The target was the flagellar secretion chaperone FliS from Lautropia.

Target sequence: MFARMHRPSAAAYHAVEIESAVHHTDPHRLVEMLFDGAVTAVMKAGMALKQGNFAAKGESTSKAIRIIDEGLKASLDPSVGSISTNLGMLYDYMTQTLLQANLHNELEKYEEVERLLKDLRDAWQAIRPQVVKSPLYA

Starting minibinder sequence: MKLSEEQRAELRFGLIIIRLVFKVIMTNFDLSPEEEEEMRREERREIYKVIRDFIEKAGADEEEVAEFLDDFMRAYELLQ

Co-folded model of the target and the binder:
Amino acid sequence: MFARMHRPSAAAYHAVEIESAVHHTDPHRLVEMLFDGAVTAVMKAGMALKQGNFAAKGESTSKAIRIIDEGLKASLDPSVGSISTNLGMLYDYMTQTLLQANLHNELEKYEEVERLLKDLRDAWQAIRPQVVKSPLYA
Amino acid sequence: MKLSEEQRAELRFGLIIIRLVFKVIMTNFDLSPEEEEEMRREERREIYKVIRDFIEKAGADEEEVAEFLDDFMRAYELLQ
Repeated sequence: MFARMHRPSAAAYHAVEIESAVHHTDPHRLVEMLFDGAVTAVMKAGMALKQGNFAAKGESTSKAIRIIDEGLKASLDPSVGSISTNLGMLYDYMTQTLLQANLHNELEKYEEVERLLKDLRDAWQAIRPQVVKSPLYA
Repeated sequence: MKLSEEQRAELRFGLIIIRLVFKVIMTNFDLSPEEEEEMRREERREIYKVIRDFIEKAGADEEEVAEFLDDFMRAYELLQ
């Protein structure tokens, strides 16, 4: 029971994780880690559903939704324009689809969200920002 | 002015987002053939906006915008 409500407030959690990420200073890497975490959580939810482990399915679904809403969507800069708006729409679609997949035990919806997240992650990974200028990046 | 490979990858990311949005729309709604064609036109309009906004922010001139847009229009059909 100690871990049921162990999560710190969103601000405290972000402050700790942001400080660690700032010392590594790669916002691109942070988003990549969020995509990886979300993909993993969705895959685990789908596997748990296949095994009939509905408690683990619910836990992994909730984790995926949290990563998408509180990590990925929350890091969008709304001033960027249509790219940010469209990405937010995809994140909303994913979380709504995950809620339906969990409520109705629909493996195909978990698989759809997994594909969307992997497509976005792969495209994001292709952007390899270089924080240190060198002849290799000119 | 040439776009770097990083800038090209960033633009591709924005374009993949557009493709996925319209894929979701086309997959999840019962569209008539006329409505599907209109959605494809809207997708192309959104793609153009993304390209233009990105290139303007990157400082590309009008000649580079036109060249990049031509190259992209040929390649965007490779998106799933």

All structures here were computer models, and the binding outcomes were predicted from them rather than measured.

The first trial changed the binder's Glu10 to Arg and Lys57 to Leu. Glu10, in helix 1, had rested against FliS Ile127, while Lys57, in helix 2, had hydrogen-bonded to the backbone of FliS Val80. Predicted binding was reduced relative to the starting design, which remained the incumbent, or best design so far. The variant could not be placed reliably on the target. Leucine's side chain cannot form a hydrogen bond, but the charge reversal may also have mattered.

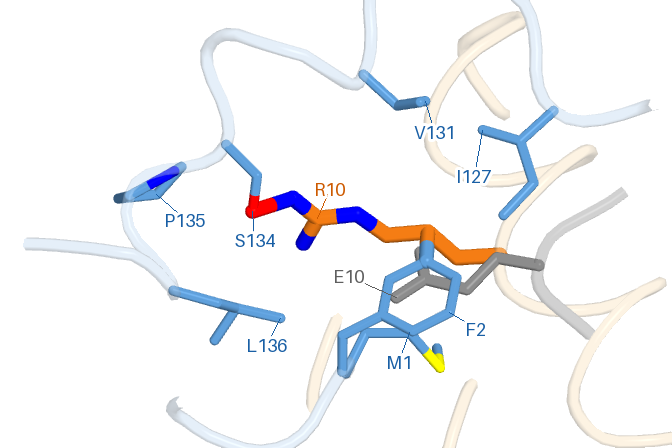
Glu10 to Arg, with the old side chain in gray, the new one in orange, and FliS residues including Phe2 and Ile127 in blue. In every panel, a dashed line is a polar contact in that particular model; some don't hold up in repeat predictions, and the text doesn't count them.

The second trial combined Glu10 to Gln, Ile17 to Pro and Lys57 to Leu. The binder's Ile17, in helix 1, had touched FliS Asn86 and Leu87. This variant was far inferior by the score, and no dependable complex emerged. Proline lacks the backbone hydrogen that a helix needs, so it plausibly distorted helix 1.

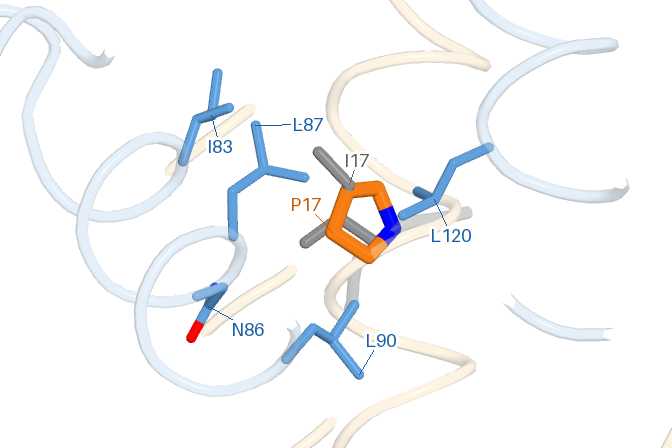
Ile17 to Pro beside FliS Asn86, Leu87 and Leu90.

Next came Phe13 to Ile and Ile17 to Leu. One turn from Ile17, the binder's Phe13 had nestled among FliS Leu87, Leu120, Ala123, Trp124 and Ile127. The pair was expected to reduce affinity greatly, and the binding position became uncertain. Both replacements were still hydrophobic, which suggested that this part of the target was sensitive to side-chain shape.

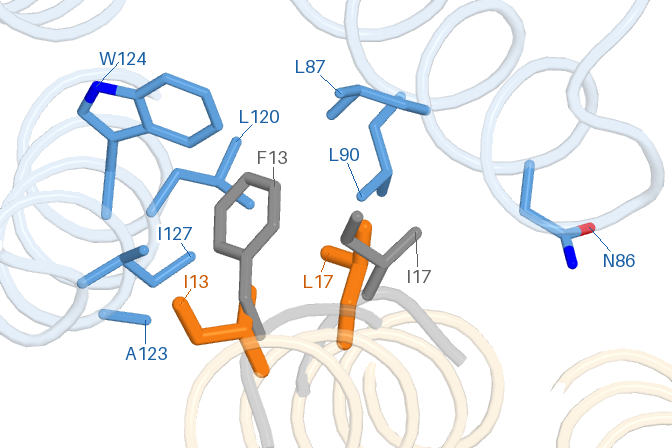
Phe13 to Ile and Ile17 to Leu, overlaid on the earlier pose near FliS Leu87, Leu120 and Trp124.

The fourth trial made Phe13 to Tyr, Ile18 to Val and Asp53 to Gln. Whereas Phe13 had occupied that hydrophobic pocket, the binder's Ile18 had only grazed FliS Asn86, and its Asp53 had no lasting partner. Predicted binding was sharply reduced, again without a trustworthy complex. Burying tyrosine's polar hydroxyl may have been costly, although that mutation was not tested alone.

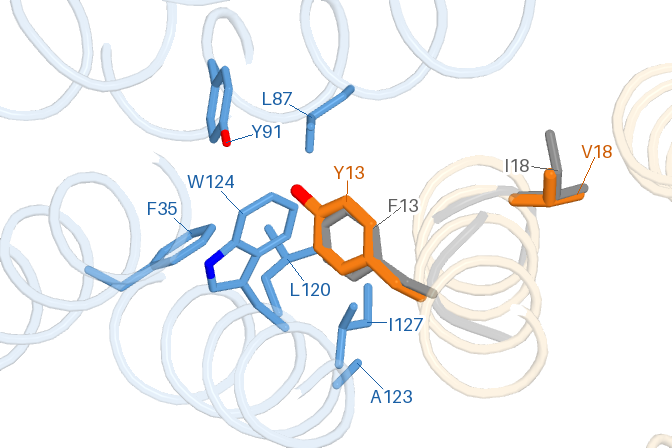
Phe13 to Tyr and Ile18 to Val, overlaid on the earlier pose near FliS Phe35, Tyr91 and Trp124.

In the fifth trial, helix 1 received Glu6 to Asn and Val21 to Leu. Glu6 had touched FliS Pro129, and Val21 had met FliS Asn86 and Leu90. The variant was superior by the score and became the incumbent. Leu21 kept both partners and added FliS Met89, while Asn6 brushed FliS Ile127 and Arg128. Elsewhere, the binder's Glu10 and Lys57 picked up FliS Met1, and its Phe13 lost FliS Leu120. Leucine reaches farther than valine and suits a helix better, which may have helped, but Asn6 could have contributed too.

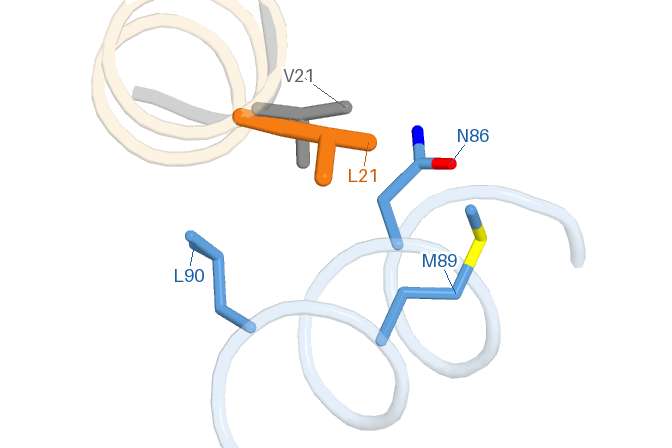
Val21 to Leu with FliS Asn86, Met89 and Leu90.

The sixth trial introduced Ile16 to Leu and Lys49 to Glu, at binder positions that had skimmed FliS Ala123 and Ser82, respectively. Predicted binding was essentially unchanged, and neither mutation was kept. Leu16 settled against FliS Asp119 and Leu120, and Glu49 had no steady partner. Contacts with FliS Met1, Phe2 and Leu116 were lost elsewhere, perhaps cancelling the gain.

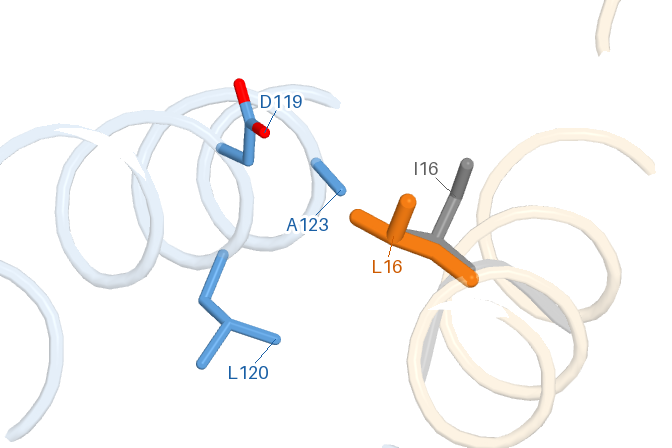
Ile16 to Leu near FliS Asp119, Leu120 and Ala123.

Arg12 to Asn and Asp53 to Tyr followed. In the incumbent, Arg12 had made no stable target contact, and Asp53 had just reached FliS Phe2. These mutations were expected to enhance affinity, and both were carried forward. Asn12 lightly touched FliS Ala123. On helix 2, Tyr53 and its neighbor Phe54 now lay against FliS Ile83, and the binder's Glu46 hydrogen-bonded to FliS Ser82. The binder's Phe13 also regained FliS Leu120, though contacts with FliS Met1 disappeared. Aromatic cover for the hydrophobic Ile83 was a likely benefit, but its effect could not be separated from that of Asn12.

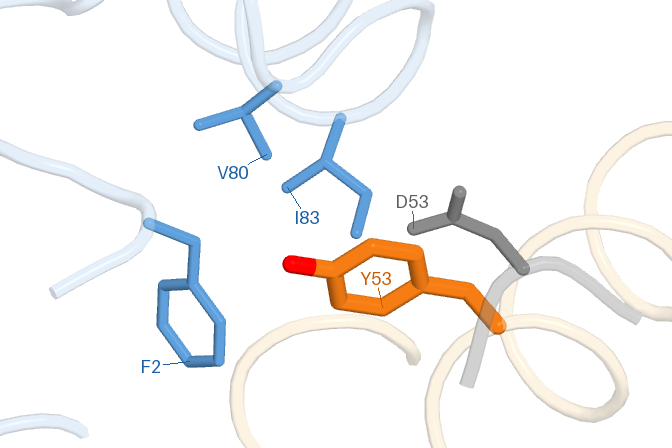
Asp53 to Tyr with FliS Phe2, Val80 and Ile83.

The eighth trial altered the start of helix 1 through Asn6 to Ala, Ala9 to Val and Glu10 to Asp. Asn6 had by now formed a hydrogen bond to the backbone of FliS Arg128, Ala9 had sat against FliS Ala126 and Ile127, and Glu10 had shared the latter contact. Predicted binding was greatly reduced, and the model gave no reliable placement. Alanine cannot replace asparagine's side-chain hydrogen bond, and valine and aspartate favor helices less than their predecessors, so several penalties may have accumulated.

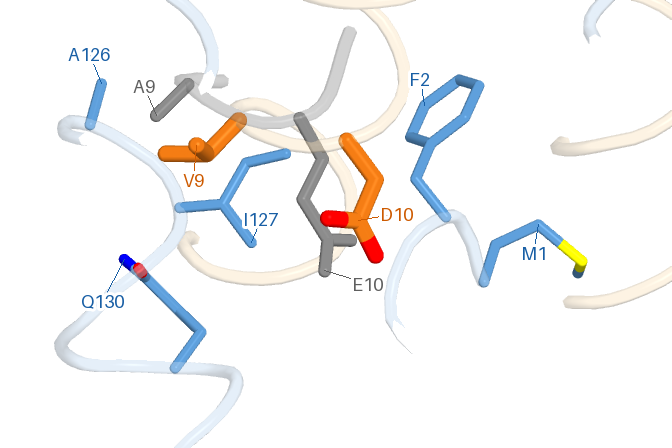
Ala9 to Val and Glu10 to Asp near FliS Phe2, Ala126 and Ile127.

The ninth trial paired Ile17 to Val with Leu21 to Ile. The old binder residues had together covered FliS Asn86, Leu87, Met89 and Leu90. By the score, the result was inferior to the incumbent. Val17 retained its partners, but Ile21 lost FliS Asn86, and the binder's Tyr53 came away from FliS Ile83. Even these conservative changes seemed to loosen the fit.

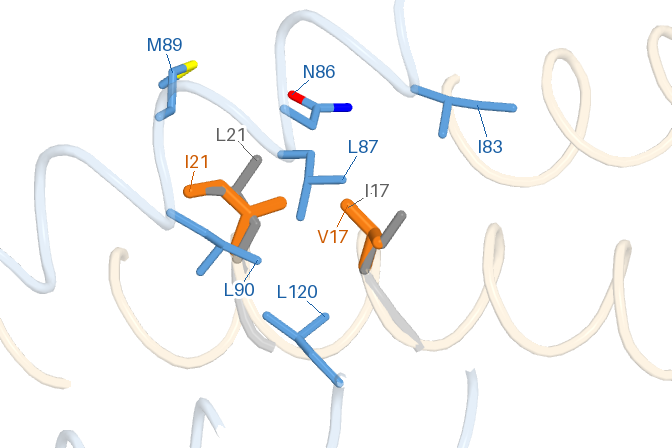
Ile17 to Val and Leu21 to Ile with FliS Asn86, Leu87, Met89 and Leu90.

The tenth trial brought Leu21 to Ala, Ile25 to Lys and Lys49 to Glu. Leu21 had spanned FliS Asn86, Met89 and Leu90, Ile25 had lacked a regular partner, and Lys49 had grazed FliS Ser82. Predicted binding stayed about level, so the incumbent stood. The binder shifted, with Ala21 holding FliS Asn86 and Leu90, Lys25 taking over FliS Met89, and Glu49 brushing FliS Phe2. Some contacts elsewhere were lost. Lysine's long hydrocarbon stem may have compensated for the smaller alanine.

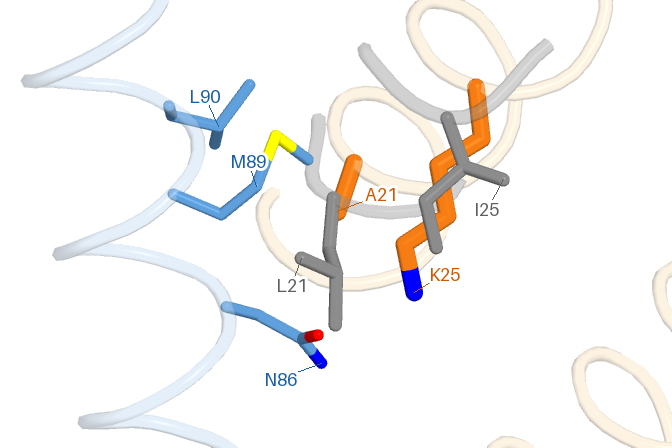
Leu21 to Ala and Ile25 to Lys near FliS Asn86, Met89 and Leu90, with the old binder overlaid on the new pose.

Ala9 to Val, Ile17 to Phe and Tyr53 to Phe were tried next. Ala9 had adjoined FliS Ala126 and Ile127, Ile17 had met FliS Asn86 and Leu87, and Tyr53 had covered FliS Ile83. The combination was expected to reduce affinity substantially. With no credible complex to inspect, crowding at binder positions 9 and 17 was only a possible explanation.

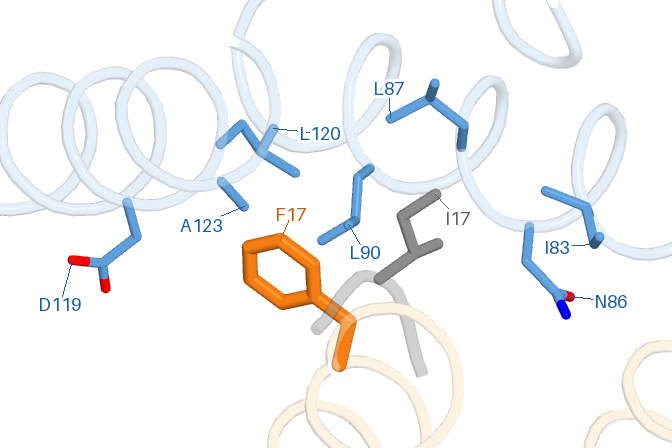
Ile17 to Phe, overlaid on the earlier pose near FliS Leu87, Leu90 and Leu120.

The twelfth trial made Glu46 to Tyr and Val50 to Ala in helix 2. Glu46 had hydrogen-bonded to FliS Ser82 and Asn86, and Val50 had pressed against FliS Ile83. The design proved far inferior by the score. Tyr46 touched FliS Asn86 but made neither bond, and Ala50 scarcely reached FliS Ile83. Losing polar and hydrophobic contacts together probably weakened this helix's hold.

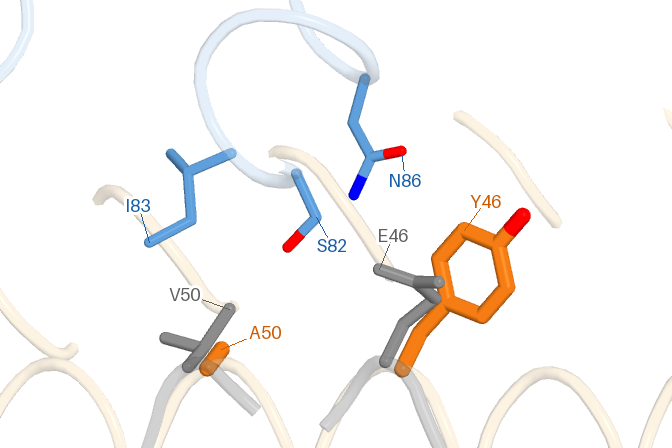
Glu46 to Tyr and Val50 to Ala with FliS Ser82, Ile83 and Asn86.

The thirteenth trial comprised Arg19 to Tyr, Pro33 to Glu and Lys49 to Glu. Of these binder residues, Lys49 had faintly touched FliS Ser82, and the others had no persistent target contact. Predicted binding was effectively unchanged, and the mutations were dropped. The new residues were just as peripheral, which probably explained the tolerance for such different chemistry.

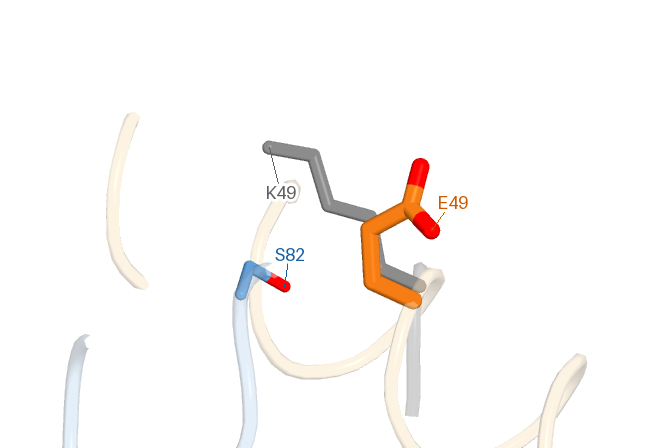
Lys49 to Glu beside FliS Ser82.

Then came Ala9 to Ile and Leu20 to Asn. The binder's Ala9 had faced FliS Ala126 and Ile127, while its Leu20 had lain among FliS Leu90, Leu116, Asp119 and Leu120. A large reduction in predicted binding followed. Ile9 kept the same partners. Asn20 lost FliS Leu120 but hydrogen-bonded to FliS Asp119, which also formed a salt bridge with the binder's Arg19. Meanwhile, hydrogen bonds to FliS Arg128 and Ser82 vanished. The new polar links apparently could not offset those losses, an amide among leucines, or extra bulk at position 9.

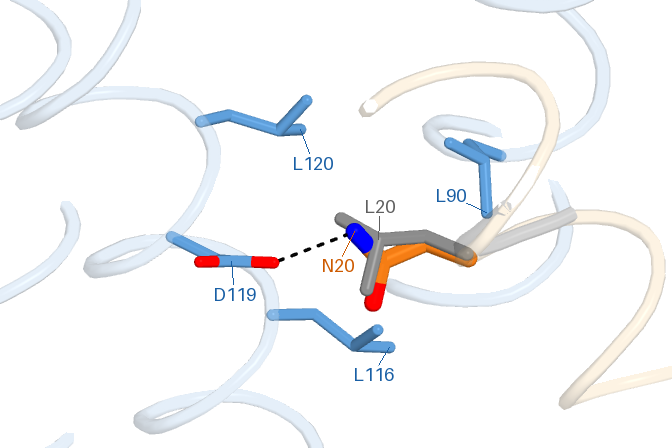
Leu20 to Asn with FliS Leu90, Leu116, Asp119 and Leu120.

The fifteenth trial joined Leu21 to Phe with Phe54 to Ala. Leu21 had contacted FliS Asn86, Met89 and Leu90, and Phe54 had leaned on FliS Ile83. This variant was inferior by the score. Phe21 preserved leucine's contacts, but Ala54 only skimmed FliS Met1 and Phe2. Despite some gains elsewhere, the binder's Phe13, Val24 and Glu46 each lost a partner. Either removing one ring or accommodating the other could have disturbed the fit.

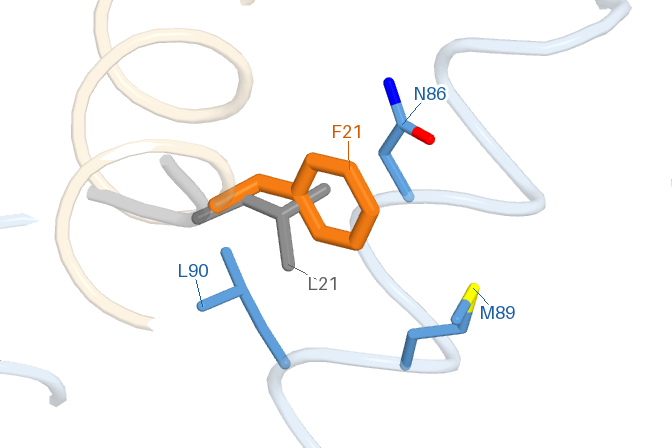
Leu21 to Phe near FliS Asn86, Met89 and Leu90.

In the sixteenth trial, Ala9 to Tyr changed the residue facing FliS Ala126 and Ile127, and Phe54 to Lys changed one resting on FliS Ile83. Predicted binding was strongly reduced. Tyr9 retained alanine's partners, while Lys54 left FliS Ile83 and merely brushed FliS Met1. The lost hydrophobic contact and a large ring in alanine's place were both plausible causes.

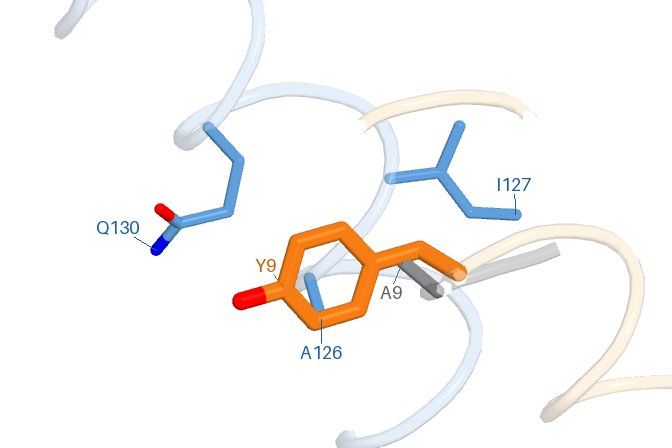
Ala9 to Tyr with FliS Ala126, Ile127 and Gln130.

The seventeenth trial combined Ile25 to Lys, Glu46 to Gln and Ile51 to Val. Neither binder isoleucine had consistently touched the target, whereas Glu46 had bonded to FliS Ser82 and Asn86. Predicted binding was improved, and all three mutations entered the incumbent. Gln46 kept only the hydrogen bond to FliS Asn86, and Lys25 and Val51 made no steady target contact. The contacts did not explain the improvement.

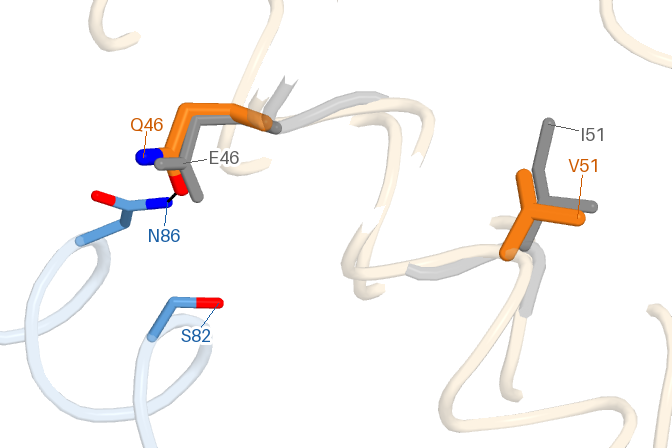
Glu46 to Gln and Ile51 to Val, shown with FliS Ser82 and Asn86.

The eighteenth trial made Ala9 to Gly, opposite FliS Ala126 and Ile127, and Leu21 to Ile, opposite FliS Asn86, Met89 and Leu90. The pair was expected to reduce affinity markedly. Gly9 hardly reached FliS Ile127, and Ile21 held only FliS Leu90. Sparser packing was a likely cause, perhaps compounded by glycine's tendency to destabilize helices.

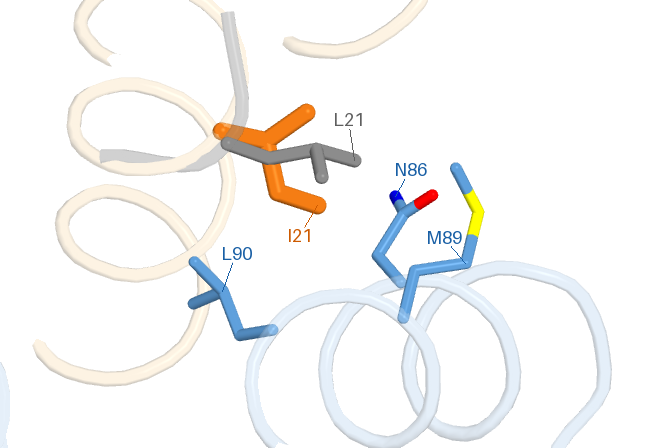
Leu21 to Ile beside FliS Asn86, Met89 and Leu90.

The best design overall came from the seventeenth trial. It carried Glu6 to Asn, Arg12 to Asn, Val21 to Leu, Ile25 to Lys, Glu46 to Gln, Ile51 to Val and Asp53 to Tyr. It was far superior to the starting design by the score, and its interface was modeled with confidence.

Final sequence: MKLSENQRAELNFGLIIIRLLFKVKMTNFDLSPEEEEEMRREERRQIYKVVRYFIEKAGADEEEVAEFLDDFMRAYELLQ

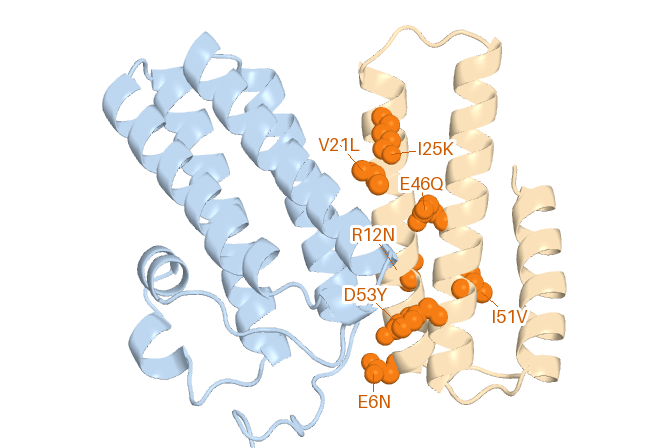
The final complex, with FliS in pale blue, the binder in pale orange, and side chains that differ from the start as orange spheres.

The predictions favored a closely fitted hydrophobic face on binder helix 1. Phe13 filled the pocket around FliS Leu87, Leu120 and Trp124, Ile17 met FliS Asn86 and Leu87, Leu20 joined FliS Leu90, Leu116 and Leu120, and Val24 reached FliS Tyr93 and Leu116. Small alanine was preferred at position 9, facing FliS Ala126 and Ile127. Leucine suited position 21, near FliS Met89, although alanine was tolerated alongside Lys25 and Glu49. On helix 2, the models favored Val50 and the aromatic Tyr53 and Phe54 around FliS Ile83. Amide side chains supplied hydrogen bonds, from binder Asn6 to the backbone of FliS Arg128 and from binder Gln46 to FliS Asn86.

Binder positions 19, 33 and 49 appeared permissive. The predictions disfavored variants with glycine or larger residues in place of Ala9, replacements for Phe13 or Ile17, a polar residue at 20, isoleucine at 21, or less hydrophobic cover over FliS Ile83. Because mutations always came in groups, each of these preferences remained an inference.